A lysine on one strand of the target, a small soluble extracytoplasmic protein from Paracoccaceae, sits between two aspartates of our starting antibody Fv. Around it, the site mixes hydrophobic side chains with charged and polar ones. Every structure and binding effect here is computed by a prediction model, and none is measured.

Target: MAVLRRLAPIAFAIATTAAASAAFAQEGADGVQIELNRADQRDDACQLVFVARNDGAAGLDQLALEMVLFDRDGGVAKLTLLDFQALPAGRTRVRSFDMQGLDCASLGRVLVNATATCEPQDAPGCTDMTLESRLDEIEVLQ

Starting Fv: VH: EVQLQQSGAELVKPGASVKISCKASGYTFLISDMNWVKQSRGKSLEWIGYIDPFSGKTNYNQRFKGKATLTVDKSSSTAYIQLNSLTSEDSAVYYCARDYYSPLAGLAYWGQGTSVTVSS VL: DIVMTQTTSSLSASLGDRVTISCRASQDISGYLNWYQQKPDGTVKLLLYYANNLQSGVPSRFSGSGSGTDYSLTISNLEPEDIATYYCQQSGKTPDTFGGGTKLEIK

A model of the two together, with the target as the first chain:
């Protein structure tokens, strides 16, 4: 029994693909965005450098976040508070924190465990906050 | 408000030991390292070391290894320094001081100090 | 250890004056320089951190400057409560070390 082989016509379509800017980057246009930007080993401390941007219309007078730092095996290595201080509306601030007694190479994840302080409480950045990491080796979780 | 309340003045004999307490309130004790600082009469401040109250990990100034022992009691939010084999050179005011949450900050909150006098 | 030097141990000035207190590190400390005020009763508080950042609650008449090995604290418009001893401290390399202090008196 001969079965006819189907030959599909080859349609040659040149699709002009508009380069979709992968704006997977996020939607917190009115809130606070915080990026872990660098982890620099100093002496006996790991310096974490954050870039914080307030895209909201209202400034924050105070932002402090309770953080849990995990080693690469998933163990809790440190509990700390990071005081980002004031974050004026529409402005970017760089905040650096020295995690004493910590080796940057051992750090795997950073968890935002709680918002310890956010003033004024009704500012959009207090409830609309996105944290992420630029670093492949260190994740940021919420 | 953040407070660091230290135990009272000590008058002790040479060769004895003393233990000074620093009770913390107004913040979550486990999230900040507790530092200890010595000031001899008419002299500058000397950093003794710190303890991470979460892990119990310590870091000592080499000058104070064997002299000072830093501990914490998590349940009472209290840090301690024990000073051993006291001599007249140990007569000083001893402060506890907490790291601040601010970026790159120094010692933002200090106890009132505890005077230790070593006298024969 | 990094040696912190405050060459002026005592300073006398009048109310309203502007005074500058110097601090030198024995090696580059990259701005890891803090300033403390110790009142005559022994009370210590942080004034400035990372060379020129004003601690919360500290009057704006206090300011800091410097880089590398050379740093200074400036007090403008001196007030009576500024009678104290001022210490610099480096926190860039363990062990943390303090300067010898500068005692400020108002004449």
């Amino acid at each position: 029994m001969a079965v006819l082989r189907r030959l599909a016509p080859i349609a040659f379509a040149i699709a002009t693909t508009a380069a979709a800017s992968a704006a997977f980057a996020q939607e917190g246009a009115d809130g606070v965005q915080i990026e872990l930007n660098r982890a620099d080993q100093r002496d006996d401390a790991c310096q974490l450098v954050f870039v914080a941007r307030n895209d909201g219309a209202a400034g924050l007078d105070q932002l402090a976040l309770e953080m849990v730092l995990f080693d690469r095996d998933g163990g809790v290595a440190k509990l700390t508070l990071l005081d980002f201080q004031a974050l004026p509306a529409g402005r970017t601030r760089v905040r650096s924190f020295d995690m004493q007694g910590l080796d940057c190479a051992s750090l795997g994840r950073v968890l935002v465990n709680a918002t310890a302080t956010c003033e004024p409480q009704d500012a959009p950045g207090c409830t609309d906050m996105t944290l992420e990491s630029r670093l492949d080796e260190i994740e940021v979780l919420q | 408000e953040v407070q660091l309340q230290q135990s009272g003045a000590e008058l002790v004999k040479p060769g004895a030991s003393v233990k000074i307490s620093c009770k913390a309130s107004g913040y979550t004790f486990l999230i900040s390292d507790m530092n200890w600082v010595k000031q001899s009469r008419g002299k500058s401040l000397e950093w003794i070391g710190y303890i991470d109250p979460f892990s119990g990990k310590t870091n000592y100034n080499q000058r104070f290894k064997g002299k000072a022992t830093l501990t914490v009691d998590k349940s009472s939010s209290t840090a301690y320094i024990q000073l051993n084999s006291l001599t007249s050179e140990d007569s000083a005011v001893y402060y506890c001081a907490r790291d601040y949450y601010s970026p790159l900050a120094g010692l933002a909150y200090w106890g009132q100090g505890t005077s230790v006098t070593v006298s024969s | 250890d990094i040696v912190m030097t405050q060459t002026t141990s005592s300073l006398s000035a009048s109310l309203g004056d502007r005074v500058t207190i110097s601090c030198r590190a024995s090696q580059d400390i990259s701005g890891y320089l803090n300033w403390y005020q110790q009142k005559p009763d022994g009370t210590v508080k942080l004034l400035l951190y990372y060379a020129n950042n004003l601690q919360s609650g500290v009057p704006s008449r206090f300011s800091g400057s410097g880089s590398g090995t050379d740093y200074s604290l400036t007090i403008s418009n001196l007030e009576p409560e500024d009678i104290a001893t001022y210490y610099c401290q480096q926190s860039g390399k363990t062990p943390d070390t303090f300067g010898g202090g500068t005692k400020l008196e108002i004449k």

That lysine is target K78. Binder residues are marked VH or VL, and numbering runs sequentially along each chain. Each mutant is compared with the parent sequence, meaning the best design so far.

## VH A105I

Our model estimates that VH A105I diminishes binding. This CDR-H3 alanine has no steady contact with the target, yet with isoleucine the Fv cannot be placed confidently. No lost contact explains the result, though the larger side chain may crowd the loop.

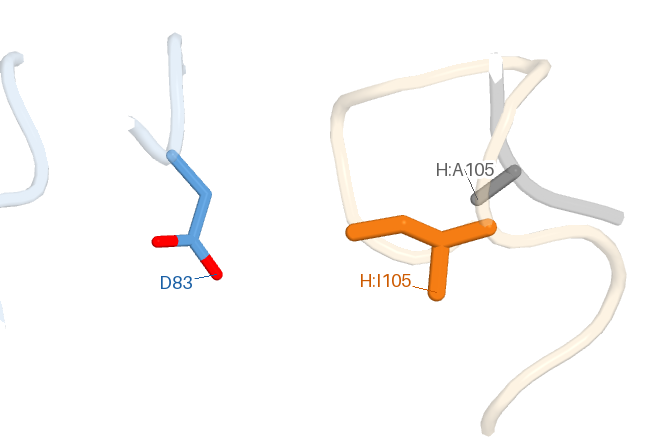
VH A105I near target D83, with the old side chain gray, the new one orange and the target blue. These views use one predicted model apiece and draw its polar contacts as dashes; the text follows the consensus of the predictions, so the two can differ.

## VL T94Y

VL T94Y is likely a major setback. The CDR-L3 threonine hydrogen-bonds to target D44 and, through its backbone, to D43. Tyrosine leaves the docking uncertain, perhaps because its ring is too big to sit against this acidic loop.

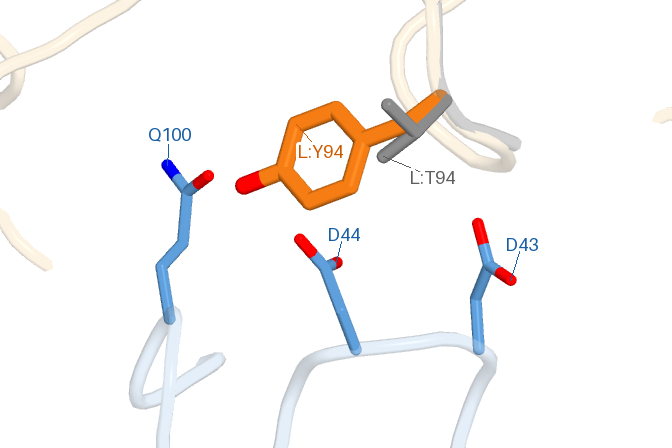
VL T94Y laid onto the parent's pose, with target D43, D44 and Q100.

## VH T28R

VH T28R is predicted to be a better binder than the parent sequence. Threonine makes no lasting contact from this CDR-H1 position, while the longer, positively charged arginine reaches target E66 and forms a salt bridge. The change is carried forward.

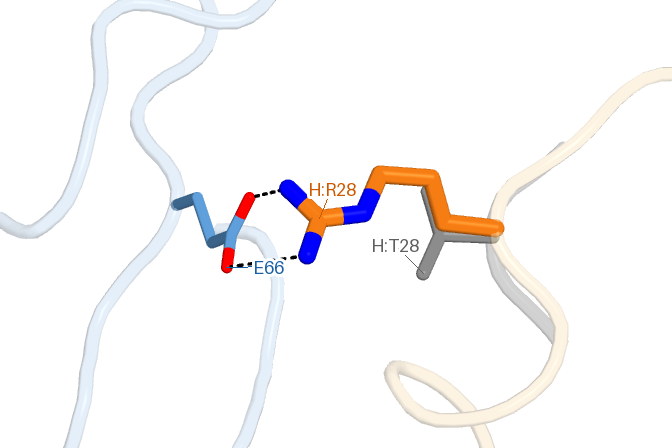
VH T28R with target E66.

## VH S102I

For VH S102I, the computed call is much weaker binding. The CDR-H3 serine only grazes target D83, Q85 and F97, but isoleucine yields no reliable pose. A branched hydrophobic group may fit poorly in this partly polar spot.

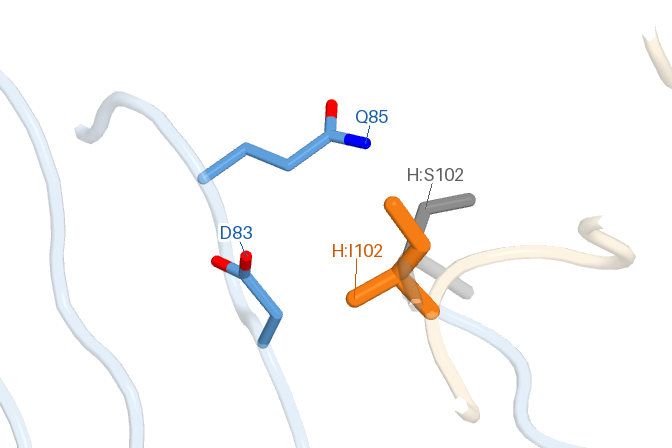
VH S102I with target D83 and Q85.

## VL T94L

VL T94L yields a binder expected to grip far less firmly. The threonine's backbone hydrogen-bonds to target D43, and with leucine the model cannot settle on a complex. Leucine and tyrosine both fare badly, suggesting that this CDR-L3 position needs something small and polar.

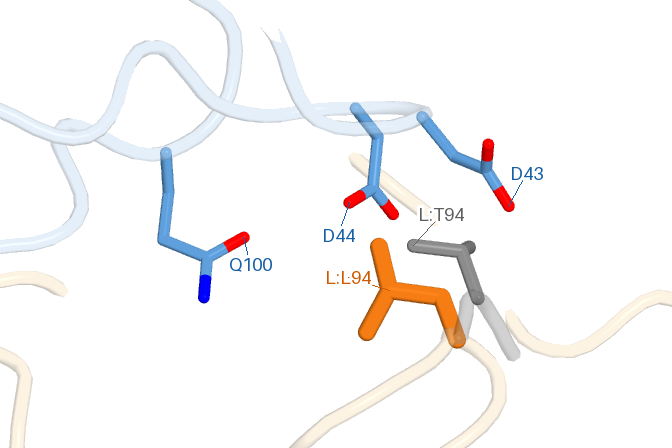
VL T94L with target D43, D44 and Q100.

## VL Y49T

Our model estimates that VL Y49T leaves binding about the same. Shortening this framework residue removes its hydrogen bond to target Q85, while VH Y100 gains one to target D83. The two may offset each other, and the parent sequence keeps its tyrosine.

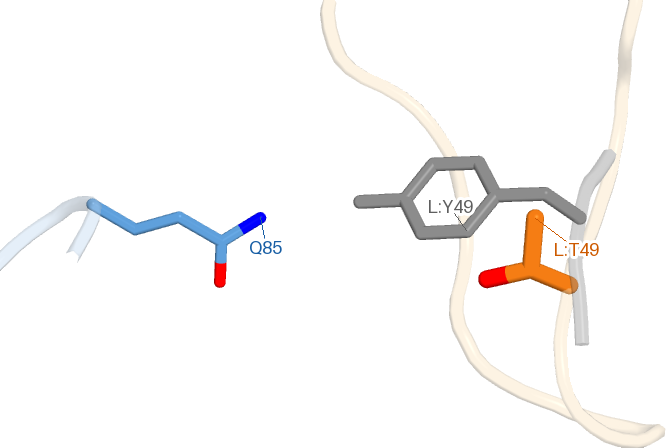
VL Y49T with target Q85.

## VL Y32L

VL Y32L is likely a large step backward. The CDR-L1 tyrosine rests against target R42 and hydrogen-bonds to Q47. Leucine has neither a flat ring to lay against arginine nor a hydroxyl, which may explain why no convincing pose emerges.

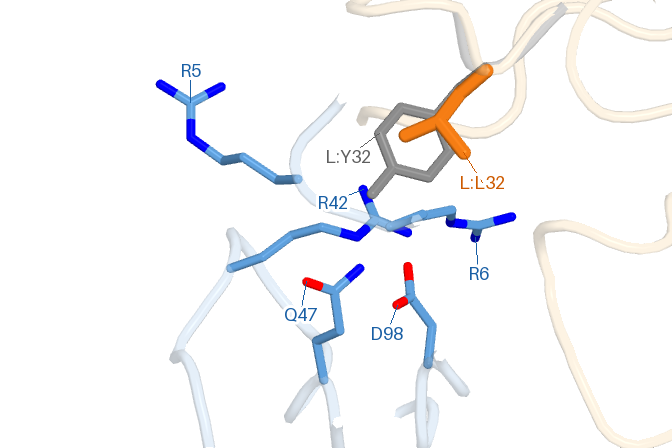
VL Y32L laid onto the parent's pose, with target residues including R42 and Q47.

## VH F54L

VH F54L is predicted to be a far worse binder than the parent sequence. The CDR-H2 phenylalanine covers target V76 and L79, whereas the leucine mutant has no dependable placement. Both side chains are hydrophobic, so the ring's size and shape probably matter.

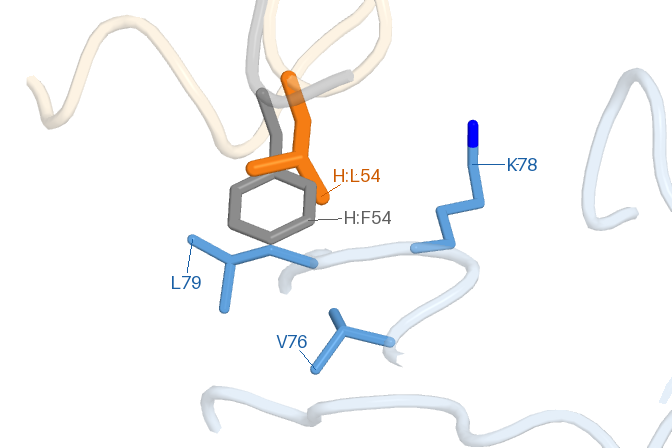
VH F54L with target V76, K78 and L79.

## VL K93R

For VL K93R, the computed call is weaker binding. Lysine and arginine both carry a positive charge, and both just brush target D43 from CDR-L3. The contacts do not explain the difference.

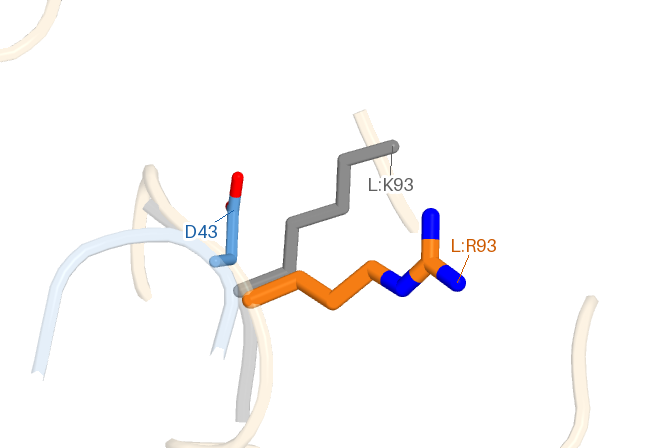
VL K93R with target D43.

## VH I31F

VH I31F yields a binder expected to grip far more firmly. The CDR-H1 isoleucine lies against target T80 and L81, while phenylalanine spreads over E66, L79 and T80. Its broad ring plausibly covers these strands better, and it joins the parent sequence.

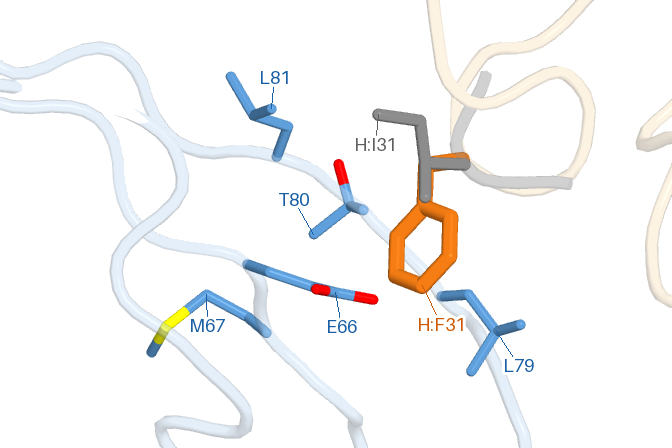
VH I31F with target E66, M67, L79, T80 and L81.

## VH D52E

Our model estimates that VH D52E sharply diminishes binding. This CDR-H2 position keeps its salt bridge to target K78, but the pose shifts. VH D33 loses its salt bridge to the same lysine and its hydrogen bond to target Q100, and VH Y50 loses its hydrogen bond to target D44. One extra methylene seems enough to pull the polar network out of register.

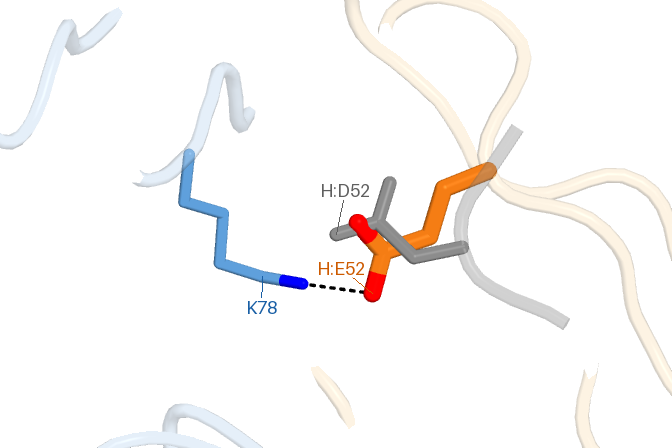
VH D52E with target K78.

## VL G92D

VL G92D is likely an improvement. The CDR-L3 glycine already hydrogen-bonds to target R42 through its backbone. Aspartate preserves that bond and adds a salt bridge, giving the arginine a partner of opposite charge. The change is kept.

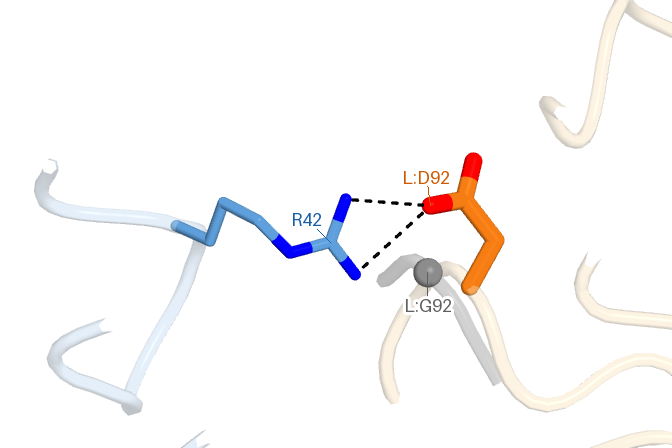
VL G92D with target R42.

## VH D99T

VH D99T is predicted to be a better binder than the parent sequence, and it is carried forward. The CDR-H3 aspartate hydrogen-bonds to target Q100, while threonine has no steady target contact. Elsewhere, VH Y50 now packs against target D44. That packing, or the removal of a charge near an acidic loop, may outweigh the lost bond, but the contacts leave the cause unclear.

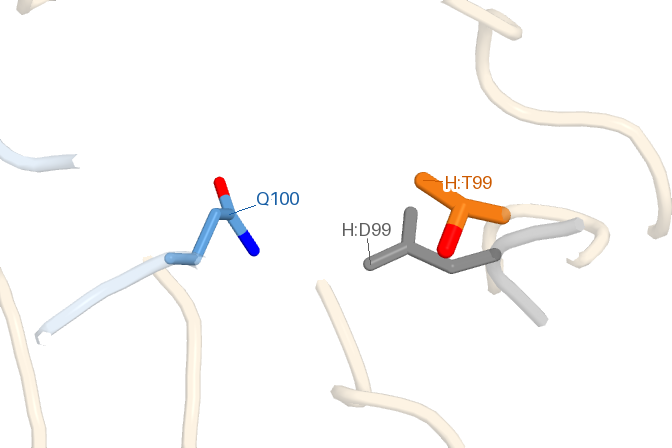
VH D99T with target Q100.

## VH R28F

For VH R28F, the computed call is weaker binding. The salt bridge to target E66 disappears, and phenylalanine, like the original threonine, finds no lasting contact. This CDR-H1 position appears to reward positive charge with reach, which bulk alone cannot replace.

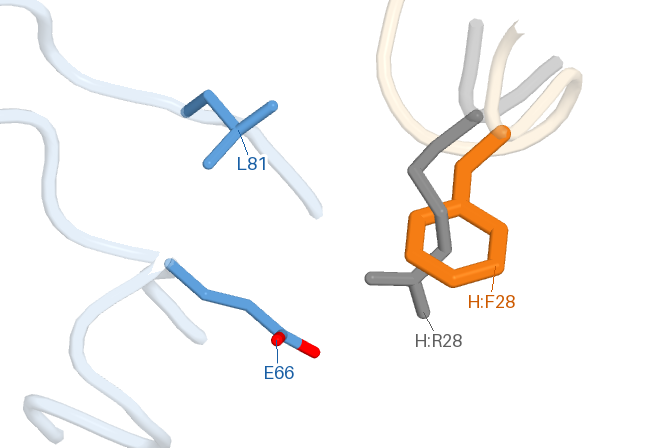
VH R28F with target E66 and L81.

## VH Y50H

VH Y50H yields a binder expected to grip less firmly. The CDR-H2 tyrosine presses against target D44 and Q100 and hydrogen-bonds to D44 and the G101 backbone. Histidine, probably too short to span them, only skims Q100. Other contacts rearrange: among them, VH D33 loses its hydrogen bond to target Q100, and VH S102 gains one to target Q85.

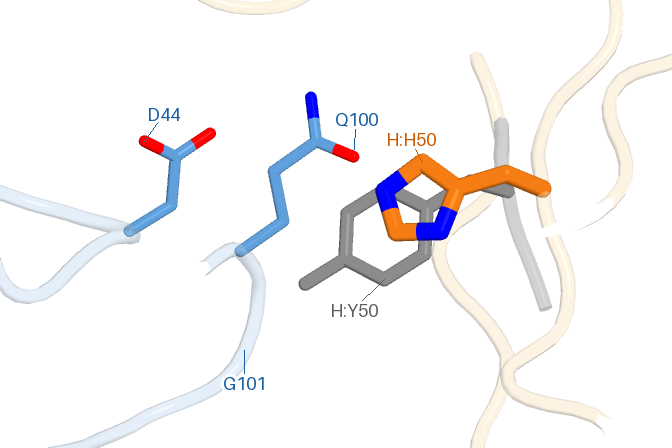
VH Y50H with target D44, Q100 and G101.

## What this target wants

The best design combines VH T28R+I31F+D99T with VL G92D. It has a confidently modelled interface and is predicted to bind far better than the starting Fv.

Final Fv: VH: EVQLQQSGAELVKPGASVKISCKASGYRFLFSDMNWVKQSRGKSLEWIGYIDPFSGKTNYNQRFKGKATLTVDKSSSTAYIQLNSLTSEDSAVYYCARTYYSPLAGLAYWGQGTSVTVSS VL: DIVMTQTTSSLSASLGDRVTISCRASQDISGYLNWYQQKPDGTVKLLLYYANNLQSGVPSRFSGSGSGTDYSLTISNLEPEDIATYYCQQSDKTPDTFGGGTKLEIK

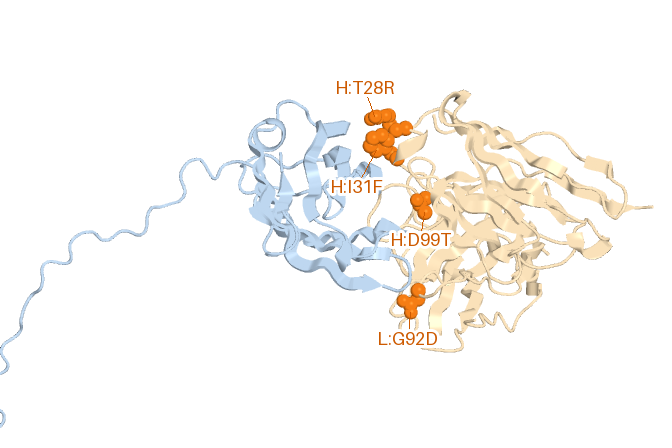
The final complex, with the target pale blue, the binder pale orange and side chains that differ from the start as orange spheres.

The predictions favor a well-placed opposite charge for three target residues: VH R28 for E66, VL D92 for R42, and VH D33 and D52 for K78. Length counts too, since glutamate is a poor substitute at VH 52.

They also favor aromatic rings. VH F31 and F54 cover the patch around target L79, while the tyrosines at VH 50 and VL 32 combine packing with hydrogen bonds. In CDR-H3, VH Y101 and L104 pair backbone to backbone with target D83 and S96, though no mutant tests them.

Threonine is preferred to aspartate at VH 99, and lysine to arginine at VL 93, while VL 49 tolerates threonine. The changes the predictions most consistently disfavor are shrinking the aromatics at VH 50, VH 54 and VL 32, and putting bulky hydrophobic side chains in place of the small ones at VH 102, VH 105 and VL 94.